# Design review of a minibinder against bacterial hypoxanthine phosphoribosyltransferase

A helical leucine stood out at this site on bacterial hypoxanthine phosphoribosyltransferase, offering a nonpolar surface in a region otherwise rich in charged side chains. The starting design, a 77-residue minibinder, faced the site with its second and third helices. All structures and binding outcomes described here were computed, not measured.

Target sequence: MLEKTHKILYSRERIASEIKRIGQEITRDFQGQEVMLVGVLKGSFLFIADLVREIELPTVIDFVRLASYGSGTQTSGIIEFRKELEMPIRDRNVIIVEDIVDSGYTLECLYNKLLHHQPKSLKICTLIDKTARREVEIEADYVGITMDDGFIIGYGLDHDERYRNLPDIHVVEDA

Starting binder sequence: DDDDDDDDRRRRRRGGNMTPEERRIEQQLSVLRPMARIVRKLIAKADDEDQEEFRKIFRAIRDIMFELYKELTALQQ

Modelled complex:
Amino acid sequence: MLEKTHKILYSRERIASEIKRIGQEITRDFQGQEVMLVGVLKGSFLFIADLVREIELPTVIDFVRLASYGSGTQTSGIIEFRKELEMPIRDRNVIIVEDIVDSGYTLECLYNKLLHHQPKSLKICTLIDKTARREVEIEADYVGITMDDGFIIGYGLDHDERYRNLPDIHVVEDA
Amino acid sequence: DDDDDDDDRRRRRRGGNMTPEERRIEQQLSVLRPMARIVRKLIAKADDEDQEEFRKIFRAIRDIMFELYKELTALQQ
Repeated sequence: MLEKTHKILYSRERIASEIKRIGQEITRDFQGQEVMLVGVLKGSFLFIADLVREIELPTVIDFVRLASYGSGTQTSGIIEFRKELEMPIRDRNVIIVEDIVDSGYTLECLYNKLLHHQPKSLKICTLIDKTARREVEIEADYVGITMDDGFIIGYGLDHDERYRNLPDIHVVEDA
Repeated sequence: DDDDDDDDRRRRRRGGNMTPEERRIEQQLSVLRPMARIVRKLIAKADDEDQEEFRKIFRAIRDIMFELYKELTALQQ
């Protein structure tokens, strides 16, 4: 149970409007083509569910789940999958869908891993971009909301597997 | 890369540092990455009309980077 207070930082209405904007951008960029969304479980599950319905293109969905390494201290650049893709990505327009990017390390590793499978294009979409914590040189192609720093929960983001079901994104206040 | 020295060429490339071709690609990426970051910051500050123009520029930079990443991956296989 989270002992600290938390309050709404980004309303569900704000989140929905940003997702609509991103969906329109993707629809425009890939007009006449199919896209494949690859959601990074578990946190992206709400974001991808809302995003896919804002993309007016033929769209397929797959998911990965990644093993955690120690918090931002990885030295090898290798990730492990707890769940791998079920569909091949060769010659597909692939968009990685993340809930949040902060250090960027895991996302950079995932990007490079998927690139070896020779997609037609490979882009990154994140709902939240936490730029102050960036440790690697990775940039998202589609960004919902940019923020500096803060411990956030809700809309798929968790603390100890809890609070993912909050409809808004909340900031947790320091003790 | 199919002649009698093919194993020796693979060992040199896999066991050493980047080839000159790989190094040139990394040098191009080292310029494009900060350019992409700068344009992203411009998007965040721009009004609606300028945002669309800066997003087009950002996309072009990212498309170039993607082609360079593809080339780099092909050289390393």

Each candidate was made from the best design so far, and every substitution was in the binder.

1. Asp7 to His was paired with Lys70 to Met. Asp7, in the first helix, had no lasting target contact, while Lys70, in the third, grazed target Leu115. The pair was predicted to stabilize the complex and was kept. Met70 rested against target Leu115 and Gln118, while His7 found no partner. A nonpolar side chain probably suited the leucine better than a charged one, although neither substitution was tested alone.

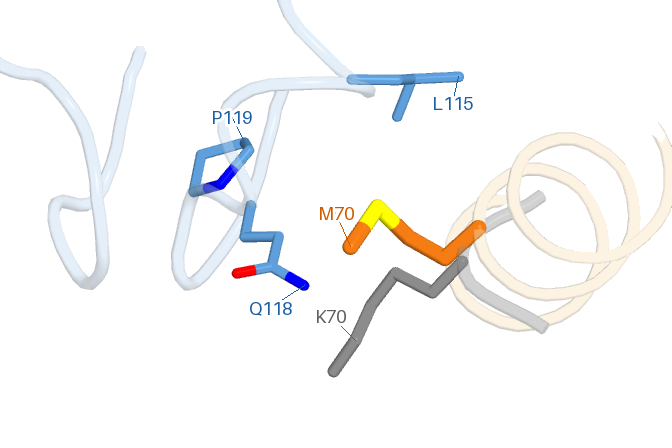
Lys70 to Met beside target Leu115, Gln118 and Pro119, with the old side chain gray, the new one orange and target residues blue. In every panel, a dashed line is a polar contact in that particular model; only those that persist from model to model count as bonds in the text.

2. Ala44 to Asp altered a second-helix residue with no regular target partner. Binding was expected to increase relative to the best design so far, and Asp44 was carried forward. It only brushed target Thr146, and binder Arg33 lost a salt bridge to target Glu137, so the contacts did not explain the gain.

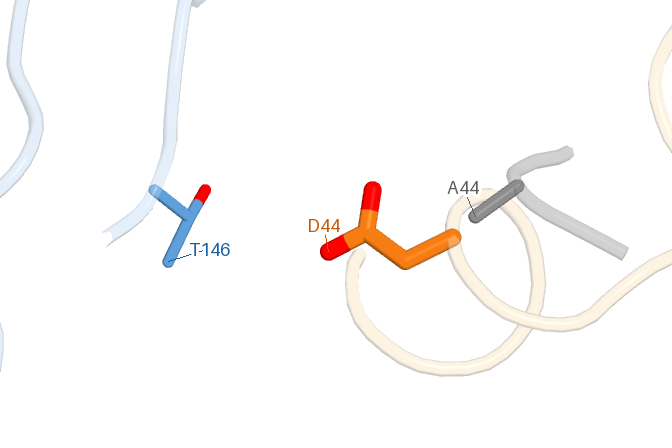
Ala44 to Asp, shown with target Thr146.

3. Arg33 to Tyr replaced a second-helix residue that lay against target Glu137. The substitution left predicted binding about where it was and was not adopted. The tyrosine touched both Glu137 and Ile138 of the target, and its broader packing may have just offset the loss of a positive charge near an acidic loop.

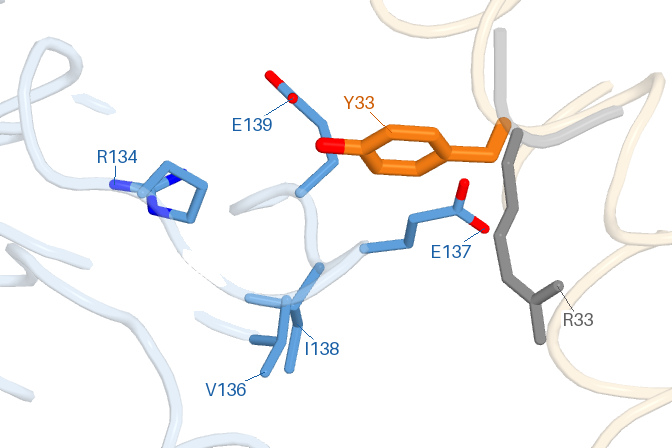
Arg33 to Tyr near target Glu137, Ile138 and Glu139.

4. Phe58 to Ile removed a third-helix ring that leaned on target Asp141. The modelled interaction was reinforced, and Ile58 was retained. It made only light contact with target Glu139 and Ala140, but binder Ala36 and Arg40 now met Glu139, the arginine through a salt bridge. Binder Arg37 stopped packing against that glutamate, and binder Arg55 lost its bridge to target Glu25. The smaller side chain may have let the second helix settle more favorably against the acidic loop.

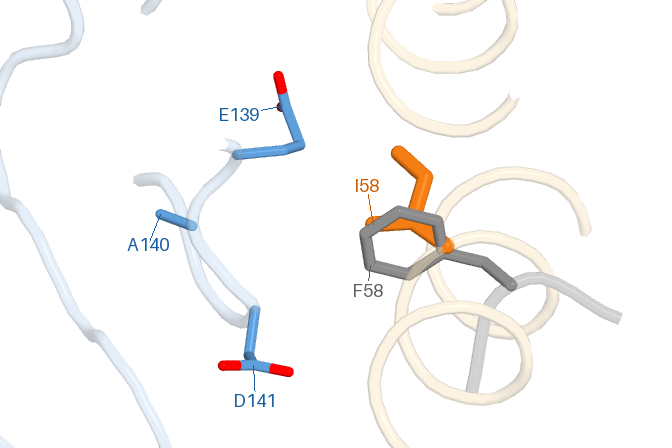
Phe58 to Ile beside target Glu139, Ala140 and Asp141.

5. Asp44 to Glu came with Phe66 to Leu. Asp44 by then had no steady contact, whereas Phe66, in the third helix, nestled against target Leu115, Pro119, Lys120, Ser121 and Leu122. The pair was predicted to be strongly affinity-reducing and was dropped. The binder could not be placed reliably on the target. Loss of the broad aromatic surface seemed the likelier cause, though Glu44 could have contributed.

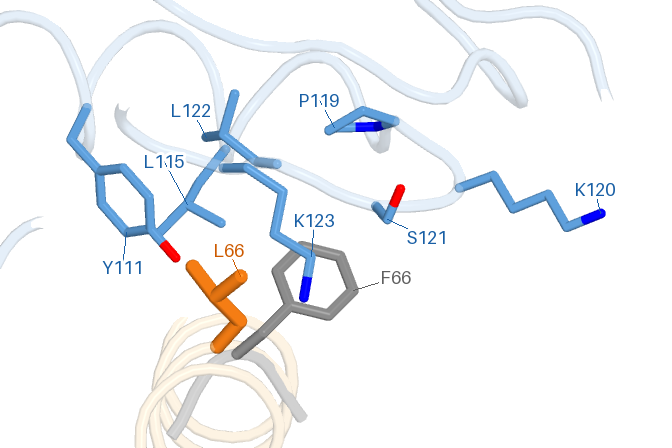
Phe66 to Leu, overlaid on the earlier pose, among target Leu115, Pro119, Lys120, Ser121 and Leu122.

6. Thr73 to Ala shortened a residue late in the third helix that sat against target His116. Predicted binding was much weaker, so Thr73 stayed. No dependable bound arrangement emerged. As the only substitution, it suggested that threonine's packing against the histidine helped seat this end of the helix and that alanine was too small to do so.

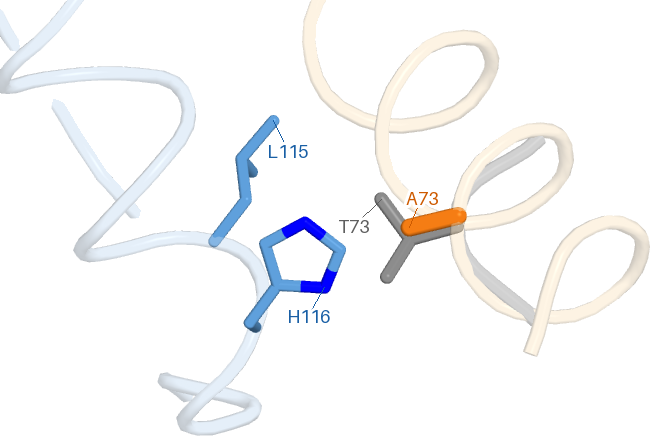
Thr73 to Ala, overlaid on the earlier pose, with target Leu115 and His116.

7. Glu52 to Asp shortened a third-helix side chain that formed a salt bridge with target Arg28. The computed stability of the complex was essentially unchanged, and Glu52 remained. Asp52 lost the bridge and sat near the like charge of target Glu25, while binder Arg37 gained a bridge to target Glu137. Either these changes balanced or the original bridge contributed little.

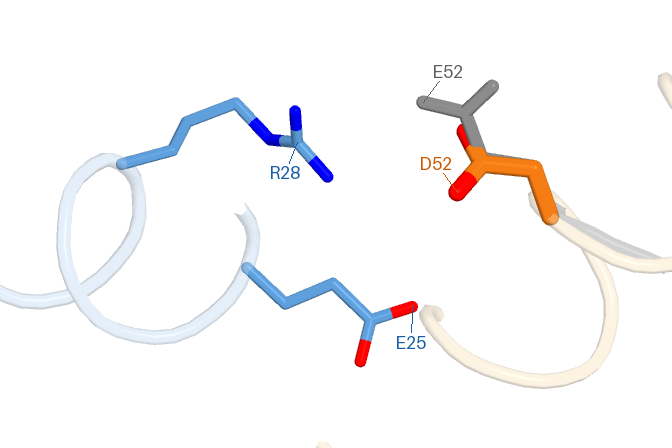
Glu52 to Asp near target Glu25 and Arg28.

8. Arg62 to Lys and Met70 to Leu both fell in the third helix. Arg62 lay against target Glu139 and Asp141, hydrogen bonding to the backbone of the former and forming a salt bridge with the latter; Met70 touched target Leu115 and Gln118. Binding was expected to decrease sharply, and the candidate was set aside. Lys62 kept the same kinds of contact, but Leu70 missed Gln118 and binder Arg59 no longer touched Asp141. Either leucine's shorter reach or lysine's more limited hydrogen bonding could have been responsible.

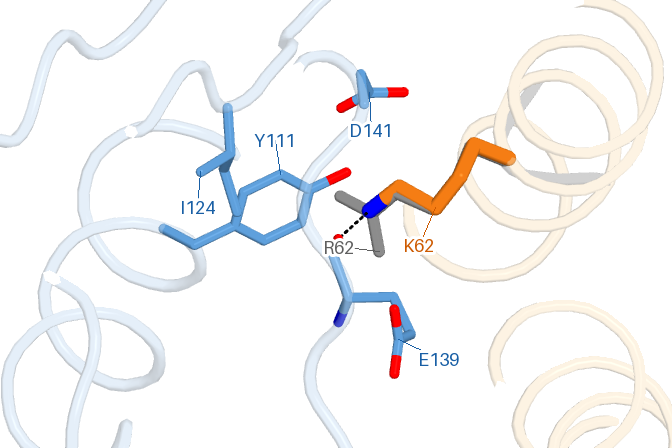
Arg62 to Lys with target Tyr111, Ile124, Glu139 and Asp141.

9. Arg33 to Tyr returned alongside Pro34 to Arg. In the second helix, Arg33 rested on target Glu137 and Pro34 skimmed it. Together the substitutions shifted predicted binding favorably, and both were kept. Tyr33 spread across target Glu137, Ile138 and Glu139, binder Ser30 gained a hydrogen bond to Glu137, and Arg34 had no steady partner. Removing proline may have regularized the helix and positioned the tyrosine better. However, Arg34 was never tried alone, and the earlier test of Tyr33 predated Ile58.

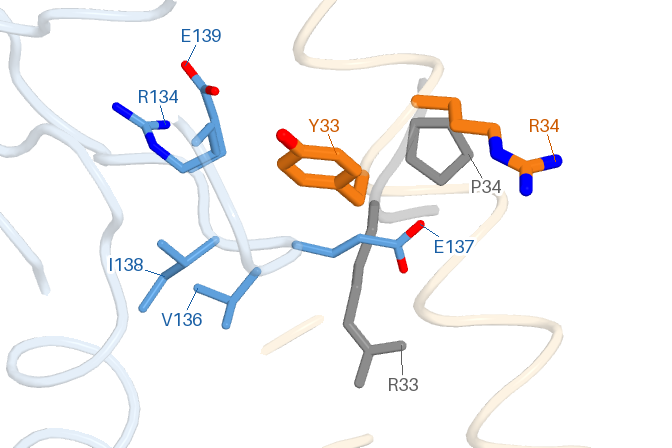
Arg33 to Tyr and Pro34 to Arg beside target Glu137, Ile138 and Glu139.

10. Arg62 to Gly was combined with Phe66 to Leu. Arg62 engaged target Glu139 and Asp141, and Phe66 covered target Leu115 and Lys120 through Leu122. The modelled interaction was severely undermined, and the pair was discarded. No trustworthy pose was found. Losing a salt bridge, shrinking the nonpolar surface and putting glycine in a helix were all plausible causes.

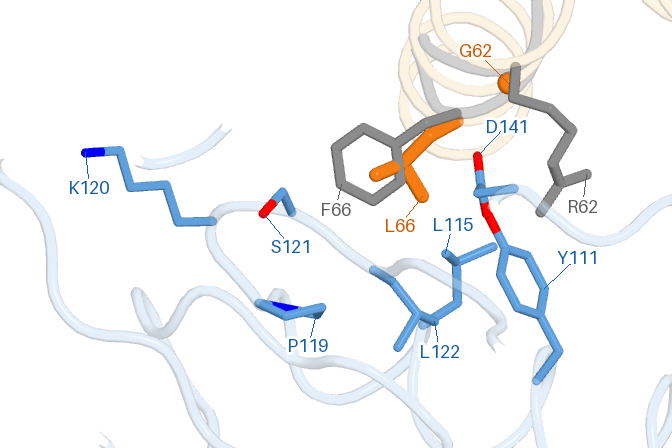
Arg62 to Gly and Phe66 to Leu, overlaid on the earlier pose, near target Leu115, Lys120, Leu122 and Asp141.

11. Ile38 to Ala, in the second helix, accompanied Gln76 to Ile, in the third. Neither original residue consistently touched the target. The pair was computed to be strongly affinity-reducing and was not kept. The new residues also lacked contacts, yet the binder shifted. Its Ser30 lost the hydrogen bond, its Tyr33 left target Ile138 and Glu139, and its Arg37 and Arg40 moved onto target Glu137, with Arg40 near the like charge of target Arg134. Altered packing within the binder may have caused the movement.

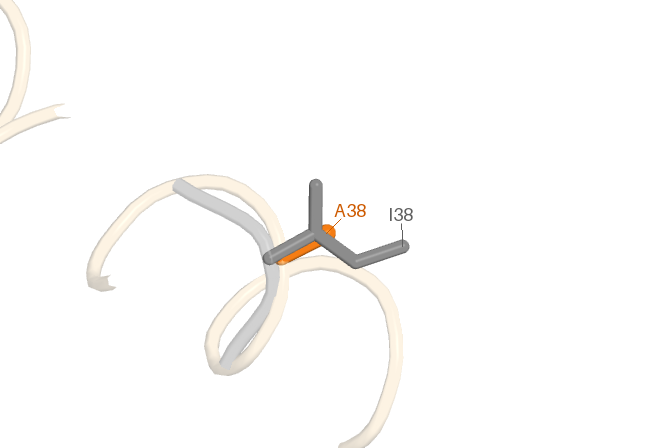
Ile38 to Ala, with the old binder overlaid on the new pose and no target residue close enough to draw.

12. Asp3 to Glu and Ala46 to Gly changed loop residues with no sustained target contact. Predicted binding was far weaker, and neither was adopted. The binder took a different pose, although neither new residue engaged the target. Local contacts offered no explanation, but glycine might have loosened the link between the second and third helices.

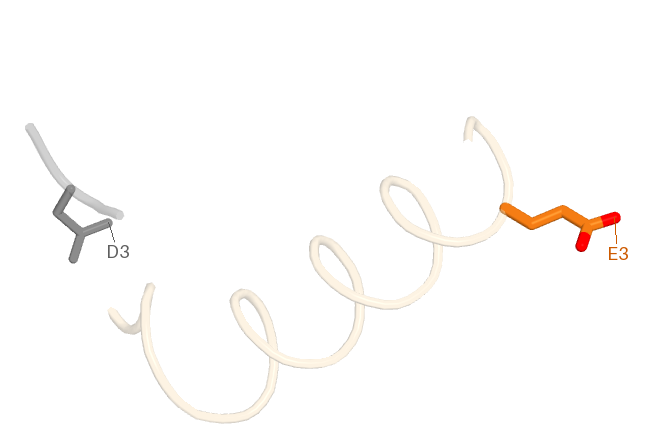
Asp3 to Glu, with the old binder laid onto the new pose and no target residue nearby.

13. Ser30 to Gly removed the side chain of a second-helix residue that hydrogen bonded to target Glu137. The complex was predicted to be about as stable as before, and Ser30 stayed. Gly30 only grazed the glutamate, which suggested that the hydrogen bond was dispensable.

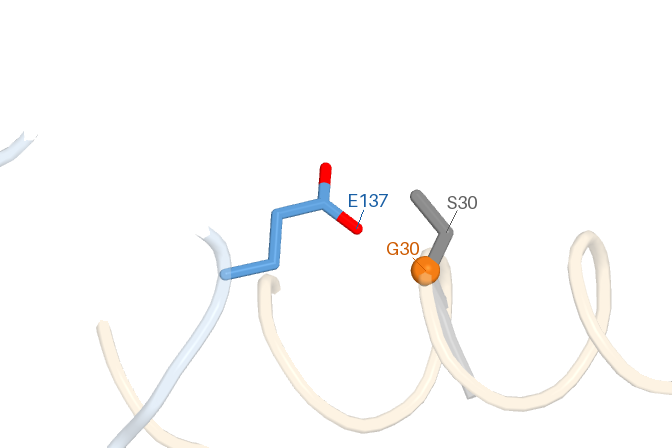
Ser30 to Gly beside target Glu137.

14. Arg59 to Lys was joined with Arg62 to Asp in the third helix. Arg59 formed salt bridges with target Glu25 and Asp29 and touched target Asp141 and Tyr142, while Arg62 held target Glu139 and Asp141. Binding was expected to fall far below that of the best design so far, and both arginines were retained. The candidate had no reliable pose. Repulsion between Asp62 and the acidic target surface was a likely cause, though the effect of Lys59 could not be separated.

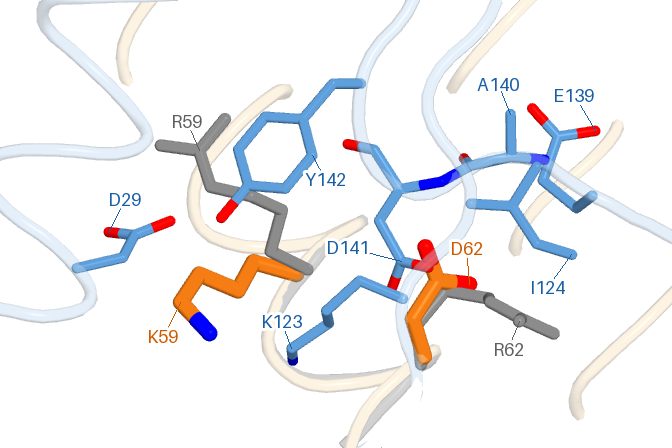
Arg59 to Lys and Arg62 to Asp, overlaid on the earlier pose, near target Asp29, Glu139, Asp141 and Tyr142.

15. Asp3 to Glu was tried with Ile25 to Leu, in the second helix. Neither original residue had a steady target partner. The pair left predicted binding roughly where it was and was not carried forward. Neither new residue engaged the target. The tolerance of Glu3 here pointed toward Gly46 as the more likely problem in candidate 12.

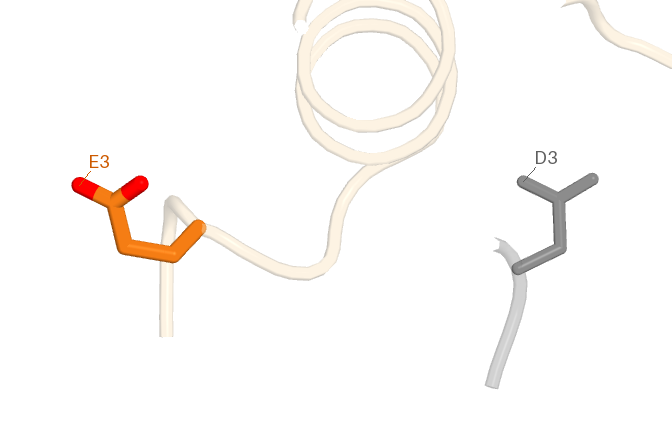
Asp3 to Glu, with the old binder superimposed on the new pose and no target residue within drawing range.

The best design overall was candidate 9, which was predicted to bind far better than the start and had a confidently modelled interface. It carried Asp7 to His, Arg33 to Tyr, Pro34 to Arg, Ala44 to Asp, Phe58 to Ile and Lys70 to Met.

Final binder sequence: DDDDDDHDRRRRRRGGNMTPEERRIEQQLSVLYRMARIVRKLIDKADDEDQEEFRKIIRAIRDIMFELYMELTALQQ

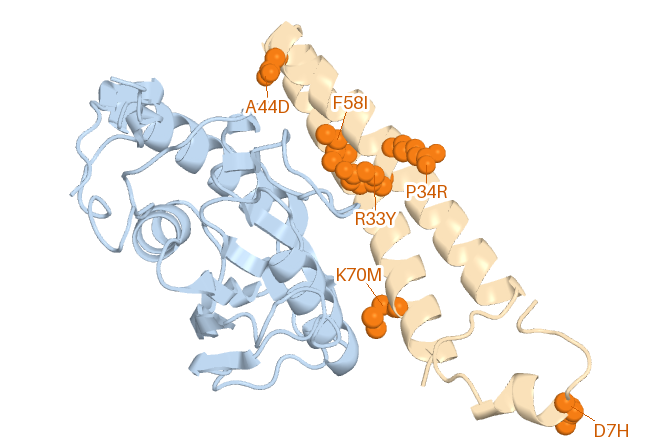
The final complex, with the target pale blue, the binder pale orange and side chains that differ from the start as orange spheres.

The predictions favored a third helix that covered target Leu115 and its neighbors with aromatic rings at binder positions 66 and 69, a long nonpolar methionine at 70, and threonine at 73 against target His116. Of these, only Thr73 was tested alone, and Tyr69 was never varied. Earlier in that helix, they favored arginines at 59 and 62 facing target Glu25, Asp29 and Asp141, and isoleucine over phenylalanine at 58. The target loop from Glu137 to Ala140 was best met by binder Tyr33 with arginine in place of proline at 34, supported by the unvaried Arg37 and Arg40. The polar contacts of binder Ser30 and Glu52 appeared less important.

The predictions argued against trimming binder Thr73 to alanine. On the less certain evidence of paired substitutions, they also disfavored leucine at 66 or 70, replacing Arg59 or Arg62, and changes that might disturb the binder's own fold, such as alanine at 38 or glycine at 46, even where those residues did not touch the target.